# Interface edits in a minibinder against S-adenosylmethionine tRNA ribosyltransferase

The site on this Micrococcales S-adenosylmethionine tRNA ribosyltransferase mixes charged side chains and polar loops with exposed proline, tryptophan and methionine. A binder must cover the nonpolar patches while compensating the polar groups for the water it displaces. All structures and binding effects described here come from computation rather than experiment.

Target sequence: MSDDTQQTPAAPHSKVDDASIAATIIDLLSQRADTSSICPSDAARAVGGDHWRDLMDDTRRVARRLVAEGRVQITQGGEVVDPTEARGPIRIRWARED

Starting binder, 94 residues: MLRQIFNEYLRAFQDVYRVFLREFRDILRREPDPRRRRRQLDQLRQLYEGQFRIAFEEFEYDLEKEGSGGEHRAIRLMYQVFQDYVRRIRRLMP

The two are predicted to dock like this:
């Protein structure tokens, strides 16, 4: 790394689109065992690196959209929950039949 | 409230650990070869140490959003919970 060392690319716009977040959630789940799960900050970190905190609200919202699309489920305490009623920390996993 | 968030994350750690134990037991049951089993268990440990760390950092984020006093003490206590879970899964390794 000779030197462009202190030049970062121009900062991206502060807006990360929902499609990028959704694709990242799907990609991360694809890299894990089918029975595994991730938390929202896994995806937020993959998209935004050190800026993951700025993406947390968007990531949680996109996860709920993916539930509505039937791609994933949200769990709390190991149980699938209605994403519109969930409060507190969540896990995201592949949708599957009980 | 600070106490509510703390208790929710305690449950989140318990949930992550419960899923870890299920996968741990599945490997012990399914994989008879000691070398492959050891490798699979080590990979599982590394994955779940990461999941505990991420849950802790998510706790820090949600707590900072509350902005109430006492957050430093709660962060220190949850860090100990995180470390205790990491030690717990390390003790299960062969």
């Amino acid at each position: 790394m000779s030197d462009d060392t202190q030049q970062t690319p121009a900062a991206p716009h502060s807006k990360v689109d929902d499609a990028s977040i959704a694709a990242t959630i799907i990609d991360l789940l694809s890299q894990r065992a089918d029975t595994s799960s991730i938390c929202p900050s896994d995806a937020a970190r993959a998209v935004g690196g050190d800026h993951w905190r700025d993406l947390m609200d968007d990531t949680r919202r996109v996860a709920r959209r993916l539930v509505a699309e039937g791609r994933v489920q949200i769990t709390q305490g190991g149980e699938v929950v209605d994403p519109t009623e969930a409060r507190g920390p969540i896990r995201i996993r592949w949708a599957r039949e009980d | 409230m600070l106490r509510q968030i703390f208790n929710e994350y305690l449950r989140a750690f318990q949930d992550v650990y419960r899923v870890f134990l299920r996968e741990f037991r599945d490997i012990l049951r399914r994989e008879p070869d000691p070398r492959r089993r050891r490798r699979q268990l080590d990979q599982l440990r590394q994955l779940y140490e990461g999941q505990f760390r991420i849950a802790f950092e998510e706790f820090e984020y949600d707590l900072e959003k509350e902005g109430s006093g006492g957050e430093h003490r709660a962060i220190r206590l949850m860090y100990q919970v995180f470390q205790d879970y990491v030690r717990r899964i390390r003790r299960l390794m062969p």

Edited positions belong to the binder. Each step is compared with the current lead, initially the starting design.

## 1. D62→N + K65→Y

Following D62→N + K65→Y, the binder is predicted to bind more weakly. In the current lead, these helix 2 residues form salt bridges, D62 with target R60 and K65 with target D57. The variant has neither charge and cannot be placed reliably on the target. Either edit could be responsible, and neither is kept.

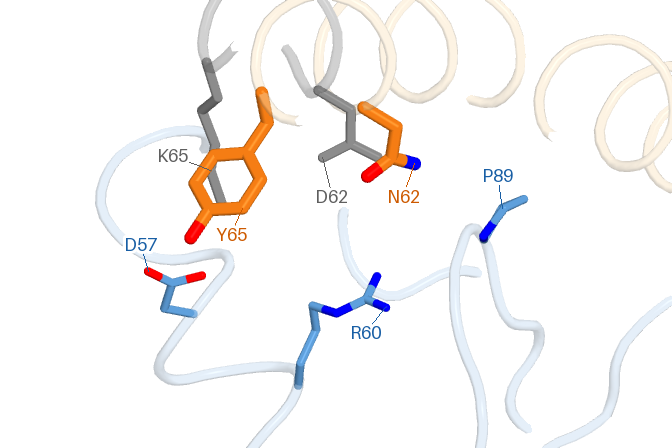
D62→N + K65→Y with target D57, R60 and P89; old side chains are gray, new ones orange and target residues blue. In every panel, a dashed line is a polar contact in that particular model; the description keeps to bonds found in a majority of the models.

## 2. E8→W + Y9→F

The E8→W + Y9→F variant shows no predicted gain or loss. Both helix 1 positions still rest against target P89, and the tryptophan also reaches target R87 and G88. Binder R22 gains a hydrogen bond to the target T35 backbone. The added contacts bring no net benefit, so the current lead stands.

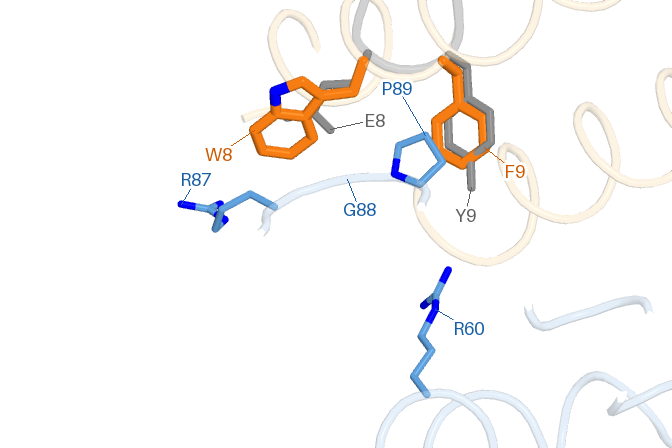
E8→W + Y9→F with target R60, R87, G88 and P89.

## 3. E58→R

The binder with E58→R is expected to bind less avidly than the current lead. E58, on helix 2, lies against target M56 and pairs with target R60. A longer, positive side chain plausibly suits this spot poorly, though the variant's position is too uncertain to tell. E58 stays.

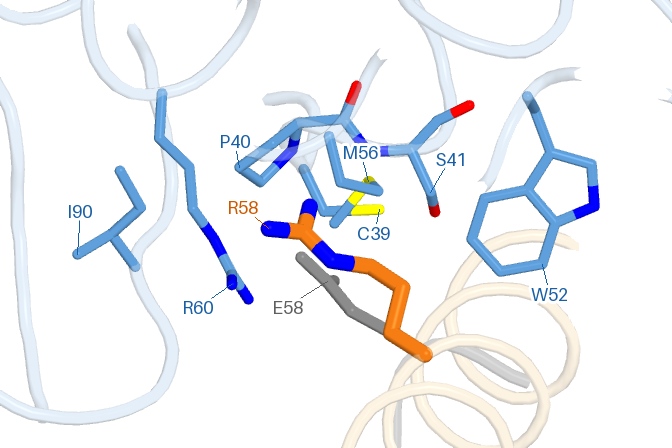
E58→R, overlaid on the earlier pose, with target S41, M56 and R60.

## 4. E57→I + D62→V

With E57→I + D62→V, the modelled binder appears to bind less tightly. E57 ordinarily pairs with target R45 and contacts target W52, while D62 pairs with target R60. The β-branched replacements cannot form salt bridges and may also destabilize helix 2. No dependable binding geometry emerges, and both edits are discarded.

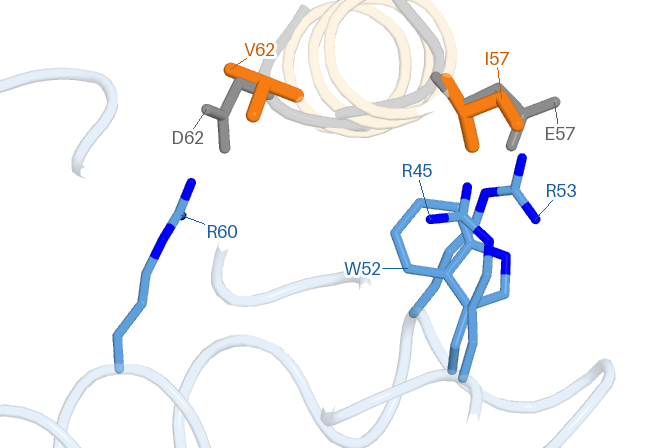
E57→I + D62→V, overlaid on the earlier pose, with target R45, W52, R53 and R60.

## 5. I54→V

The predicted interaction made by the I54→V variant roughly keeps the strength of the current lead. On helix 2, isoleucine sits against target C39 and R45, whereas valine only grazes target S41 and R45. The lost packing seems to be worth little, and the edit is not adopted.

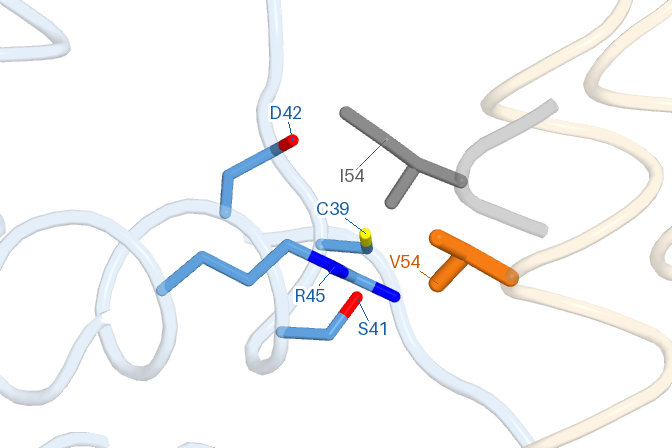
I54→V with target C39, S41, D42 and R45.

## 6. E8→S + E58→Q

As far as predicted binding goes, E8→S + E58→Q is detrimental. Serine shortens a side chain that contacts target P89, and glutamine neutralizes the partner of target R60. The variant has no trustworthy placement, and this step cannot separate the two effects. Both edits are dropped.

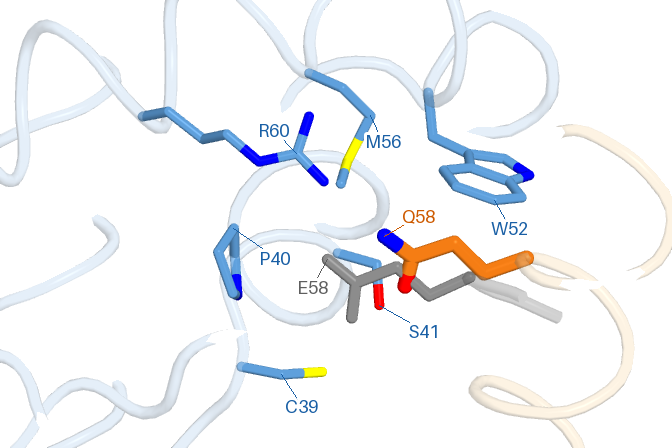
E58→Q with target C39, S41, M56 and R60.

## 7. I54→A

Following I54→A, the binder is predicted to bind more strongly. Alanine trades isoleucine's packing for glancing contact with target C39, S41, D42 and R45, while binder R22 gains a hydrogen bond to the target T35 backbone. A methyl group may let the helix settle where both isoleucine and valine are too bulky, and alanine also favors helical structure. This variant becomes the current lead.

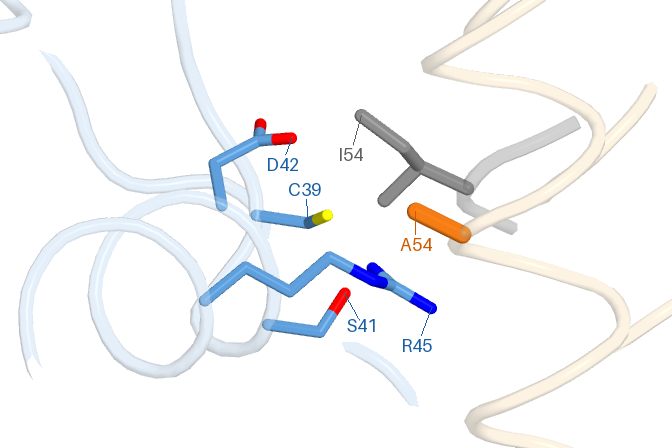
I54→A with target C39, S41, D42 and R45.

## 8. E58→Q

The E58→Q variant is one to drop, with worse computed binding. In the current lead, E58 contacts target C39 and M56, hydrogen-bonds to the backbone and side chain of target S41, and pairs with target R60. Glutamine is nearly the same size yet yields no well-defined complex, suggesting that the carboxylate itself matters.

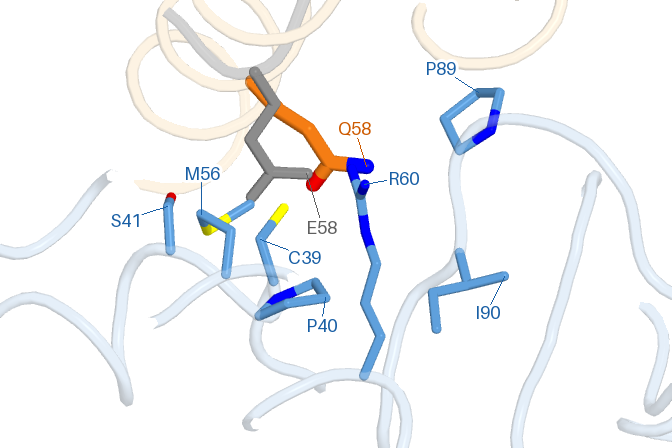
E58→Q with target C39, P40, S41, M56 and R60.

## 9. Y9→L + Y61→Q

The binder with Y9→L + Y61→Q is expected to bind far less avidly than the current lead. Y9 covers target P89, while Y61 lies against target R53 and M56 and hydrogen-bonds to target D57. Removing a ring from each helix probably sacrifices broad packing surfaces, although the new contacts cannot be assigned. Both tyrosines stay.

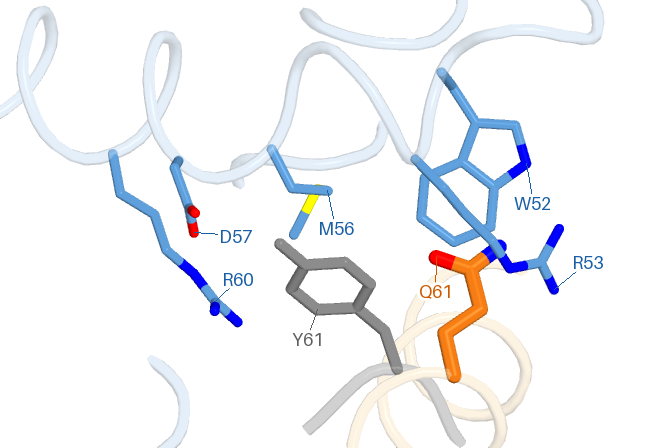
Y61→Q, overlaid on the earlier pose, with target W52, R53, M56 and D57.

## 10. V19→E

With V19→E, the modelled binder appears to bind much more tightly. Valine at this helix 1 position makes no persistent target contact. Glutamate reaches target S36 and S37, hydrogen-bonds to the latter's backbone and hydroxyl, and forms a salt bridge with target R91.

These gains seem to outweigh two lost contacts, binder D15 with the target G78 backbone and binder V16 with target R91. The edit is carried forward.

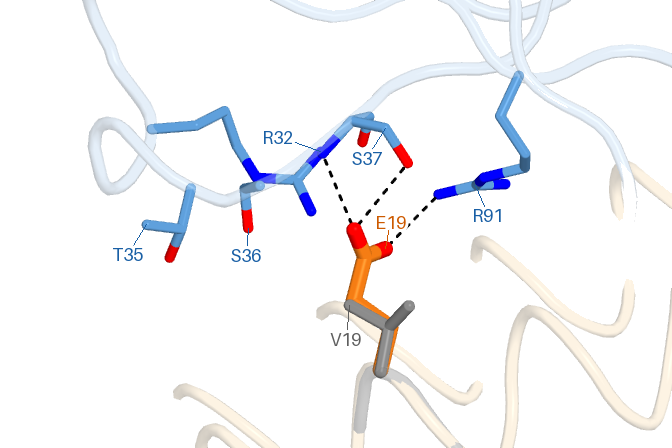
V19→E with target S36, S37 and R91.

## 11. E57→M

The computed interaction made by the E57→M variant is about as strong as that of the current lead. Methionine gives up the salt bridge but lies against target R45 and W52. Elsewhere, binder V16 meets target R91, binder Y61 meets target W52, and the binder A54 backbone hydrogen-bonds to target S41. These contacts may offset the lost charge pair. E57 is retained.

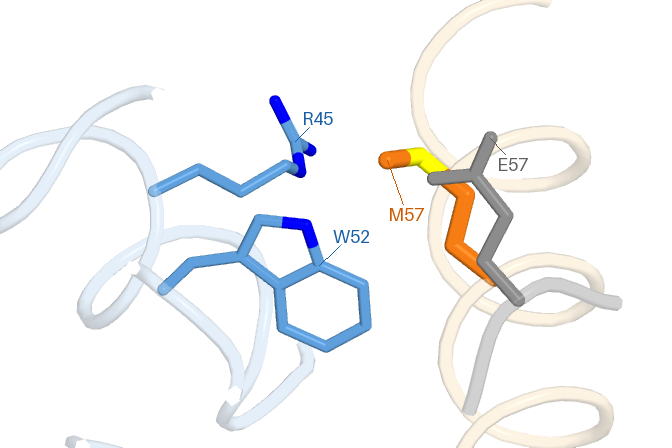
E57→M with target R45 and W52.

## 12. Q14→E + S68→L

For predicted binding, Q14→E + S68→L is beneficial. Neither position 14 in helix 1 nor position 68 in a loop consistently touches the target, before or after. Binder V16 and Y61 gain packing with target R91 and W52, respectively, but the contacts do not explain how the edits act. Both join the current lead.

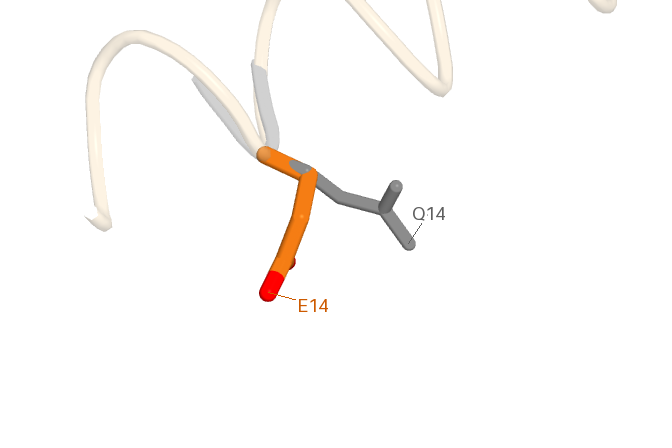
Q14→E, with no target residue near enough to draw.

## 13. L28→R + A54→V

Following L28→R + A54→V, the binder is predicted to bind more weakly. Position 28, on helix 1, has no lasting target contact in either form. Valine presses against target C39 and R45 where alanine only skims the surface. Renewed crowding would agree with step 7, though L28→R may contribute. Neither edit is kept.

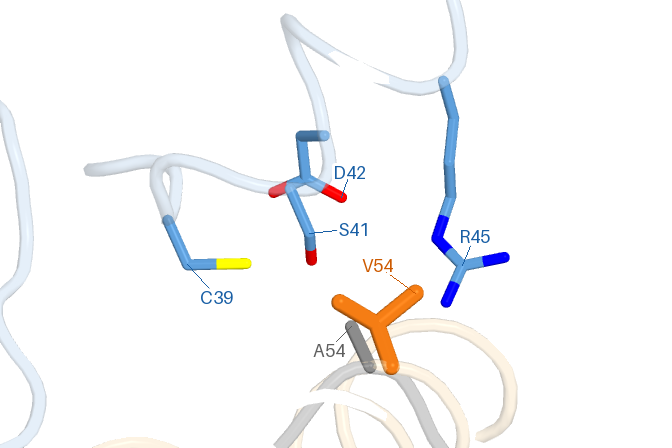
A54→V with target C39, S41, D42 and R45.

## 14. E23→L + D62→A

The E23→L + D62→A variant is a keeper, with better predicted binding. On helix 1, position 23 exchanges a hydrogen bond to target S36 for faint contact with target A33, T35 and S36. Binder R22 gains a hydrogen bond to the target T35 side chain.

Binder positions 58 and 62 both lose their salt bridges to target R60, V16 leaves target R91, and Y61 loses its hydrogen bond to target D57. The contacts do not readily explain the improvement, but pairing with target R60 appears dispensable in this new current lead.

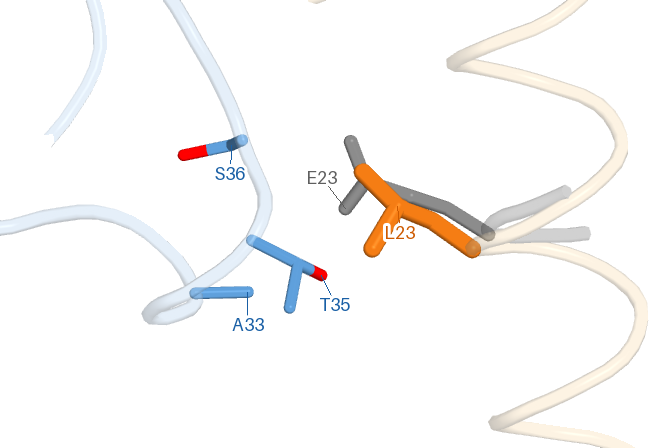
E23→L with target A33, T35 and S36.

## 15. Q51→Y

The binder with Q51→Y is expected to bind far less avidly than the current lead. Q51, on helix 2, hydrogen-bonds to target D42 and R91. Tyrosine instead bonds to target R32 and the target S37 backbone and lies against target D42, while binder V16 regains target R91. Covering a carboxylate with a bulky ring while removing its hydrogen-bond partner is plausibly costly. The edit is rejected.

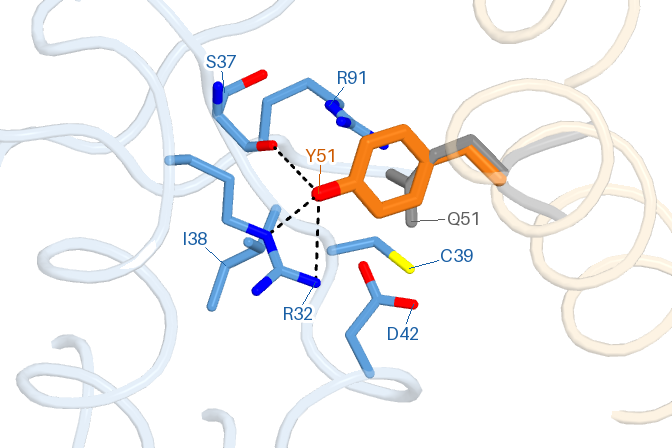
Q51→Y with target R32, S37, D42 and R91.

## 16. Q51→D

With Q51→D, the modelled binder appears to bind about as tightly. Aspartate replaces glutamine's hydrogen bonds with salt bridges to target R32 and R91. Binder E19 and L23 add contacts with target S36, as does binder V16 with target R91. Repulsion from nearby target D42 may cancel these gains, and Q51 stays.

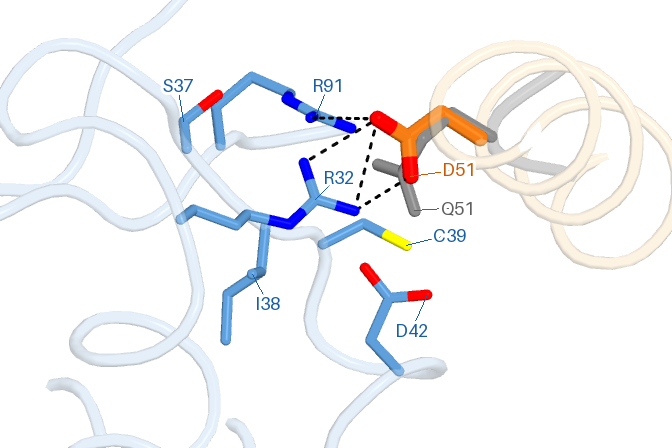
Q51→D with target R32, D42 and R91.

## 17. R22→M

The predicted interaction made by the R22→M variant roughly keeps the strength of the current lead. On helix 1, arginine hydrogen-bonds to the backbone and side chain of target T35 but sits near positively charged target R96. Methionine simply rests on that threonine, and binder E57 adds packing with target R45. Packing and reduced repulsion may balance the lost bonds. The edit is not adopted.

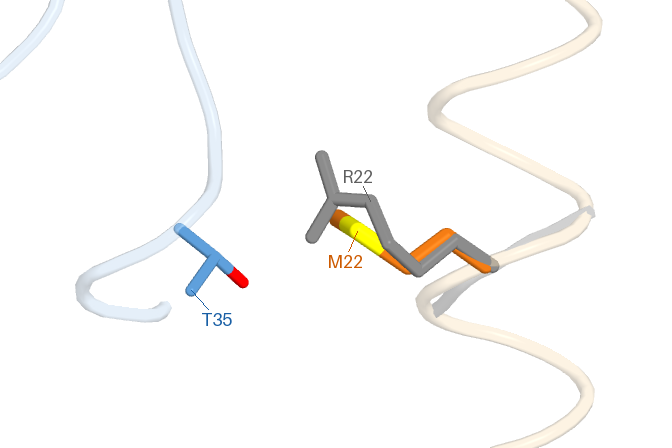
R22→M with target T35.

## Final design and target preferences

The best design is that of step 14, carrying Q14→E + V19→E + E23→L + I54→A + D62→A + S68→L. It is predicted to bind far better than the start, and its interface is modelled with confidence.

Final sequence: MLRQIFNEYLRAFEDVYREFLRLFRDILRREPDPRRRRRQLDQLRQLYEGQFRAAFEEFEYALEKEGLGGEHRAIRLMYQVFQDYVRRIRRLMP

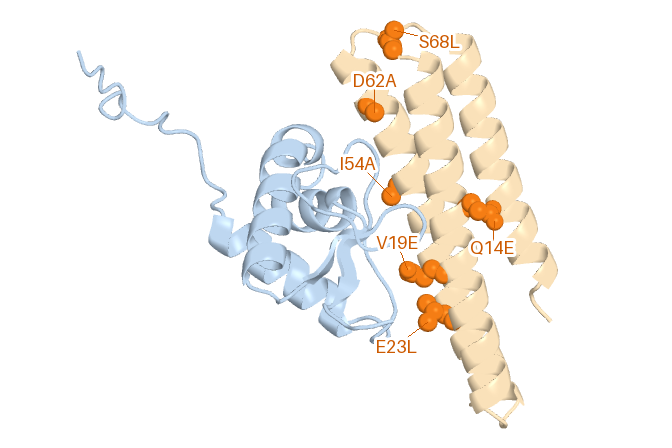
The final complex, with the target pale blue, the binder pale orange and side chains that differ from the start as orange spheres.

The predictions favor glutamates at binder positions 19 and 58, each engaging a serine's backbone and hydroxyl, at target S37 and S41 respectively. They also favor a small alanine at 54 and a compact polar residue, glutamine or aspartate, at 51. Aromatic rings at 9, over target P89, and at 61, against target W52, R53 and M56, appear worth keeping, although they are only removed together. K65 pairs with target D57, but its separate value is untested. Positions 22 and 57 tolerate methionine, and 62 need not be acidic.

The same predictions argue against neutralizing or reversing the charge at 58, placing a branched side chain at 54, or putting tyrosine at 51.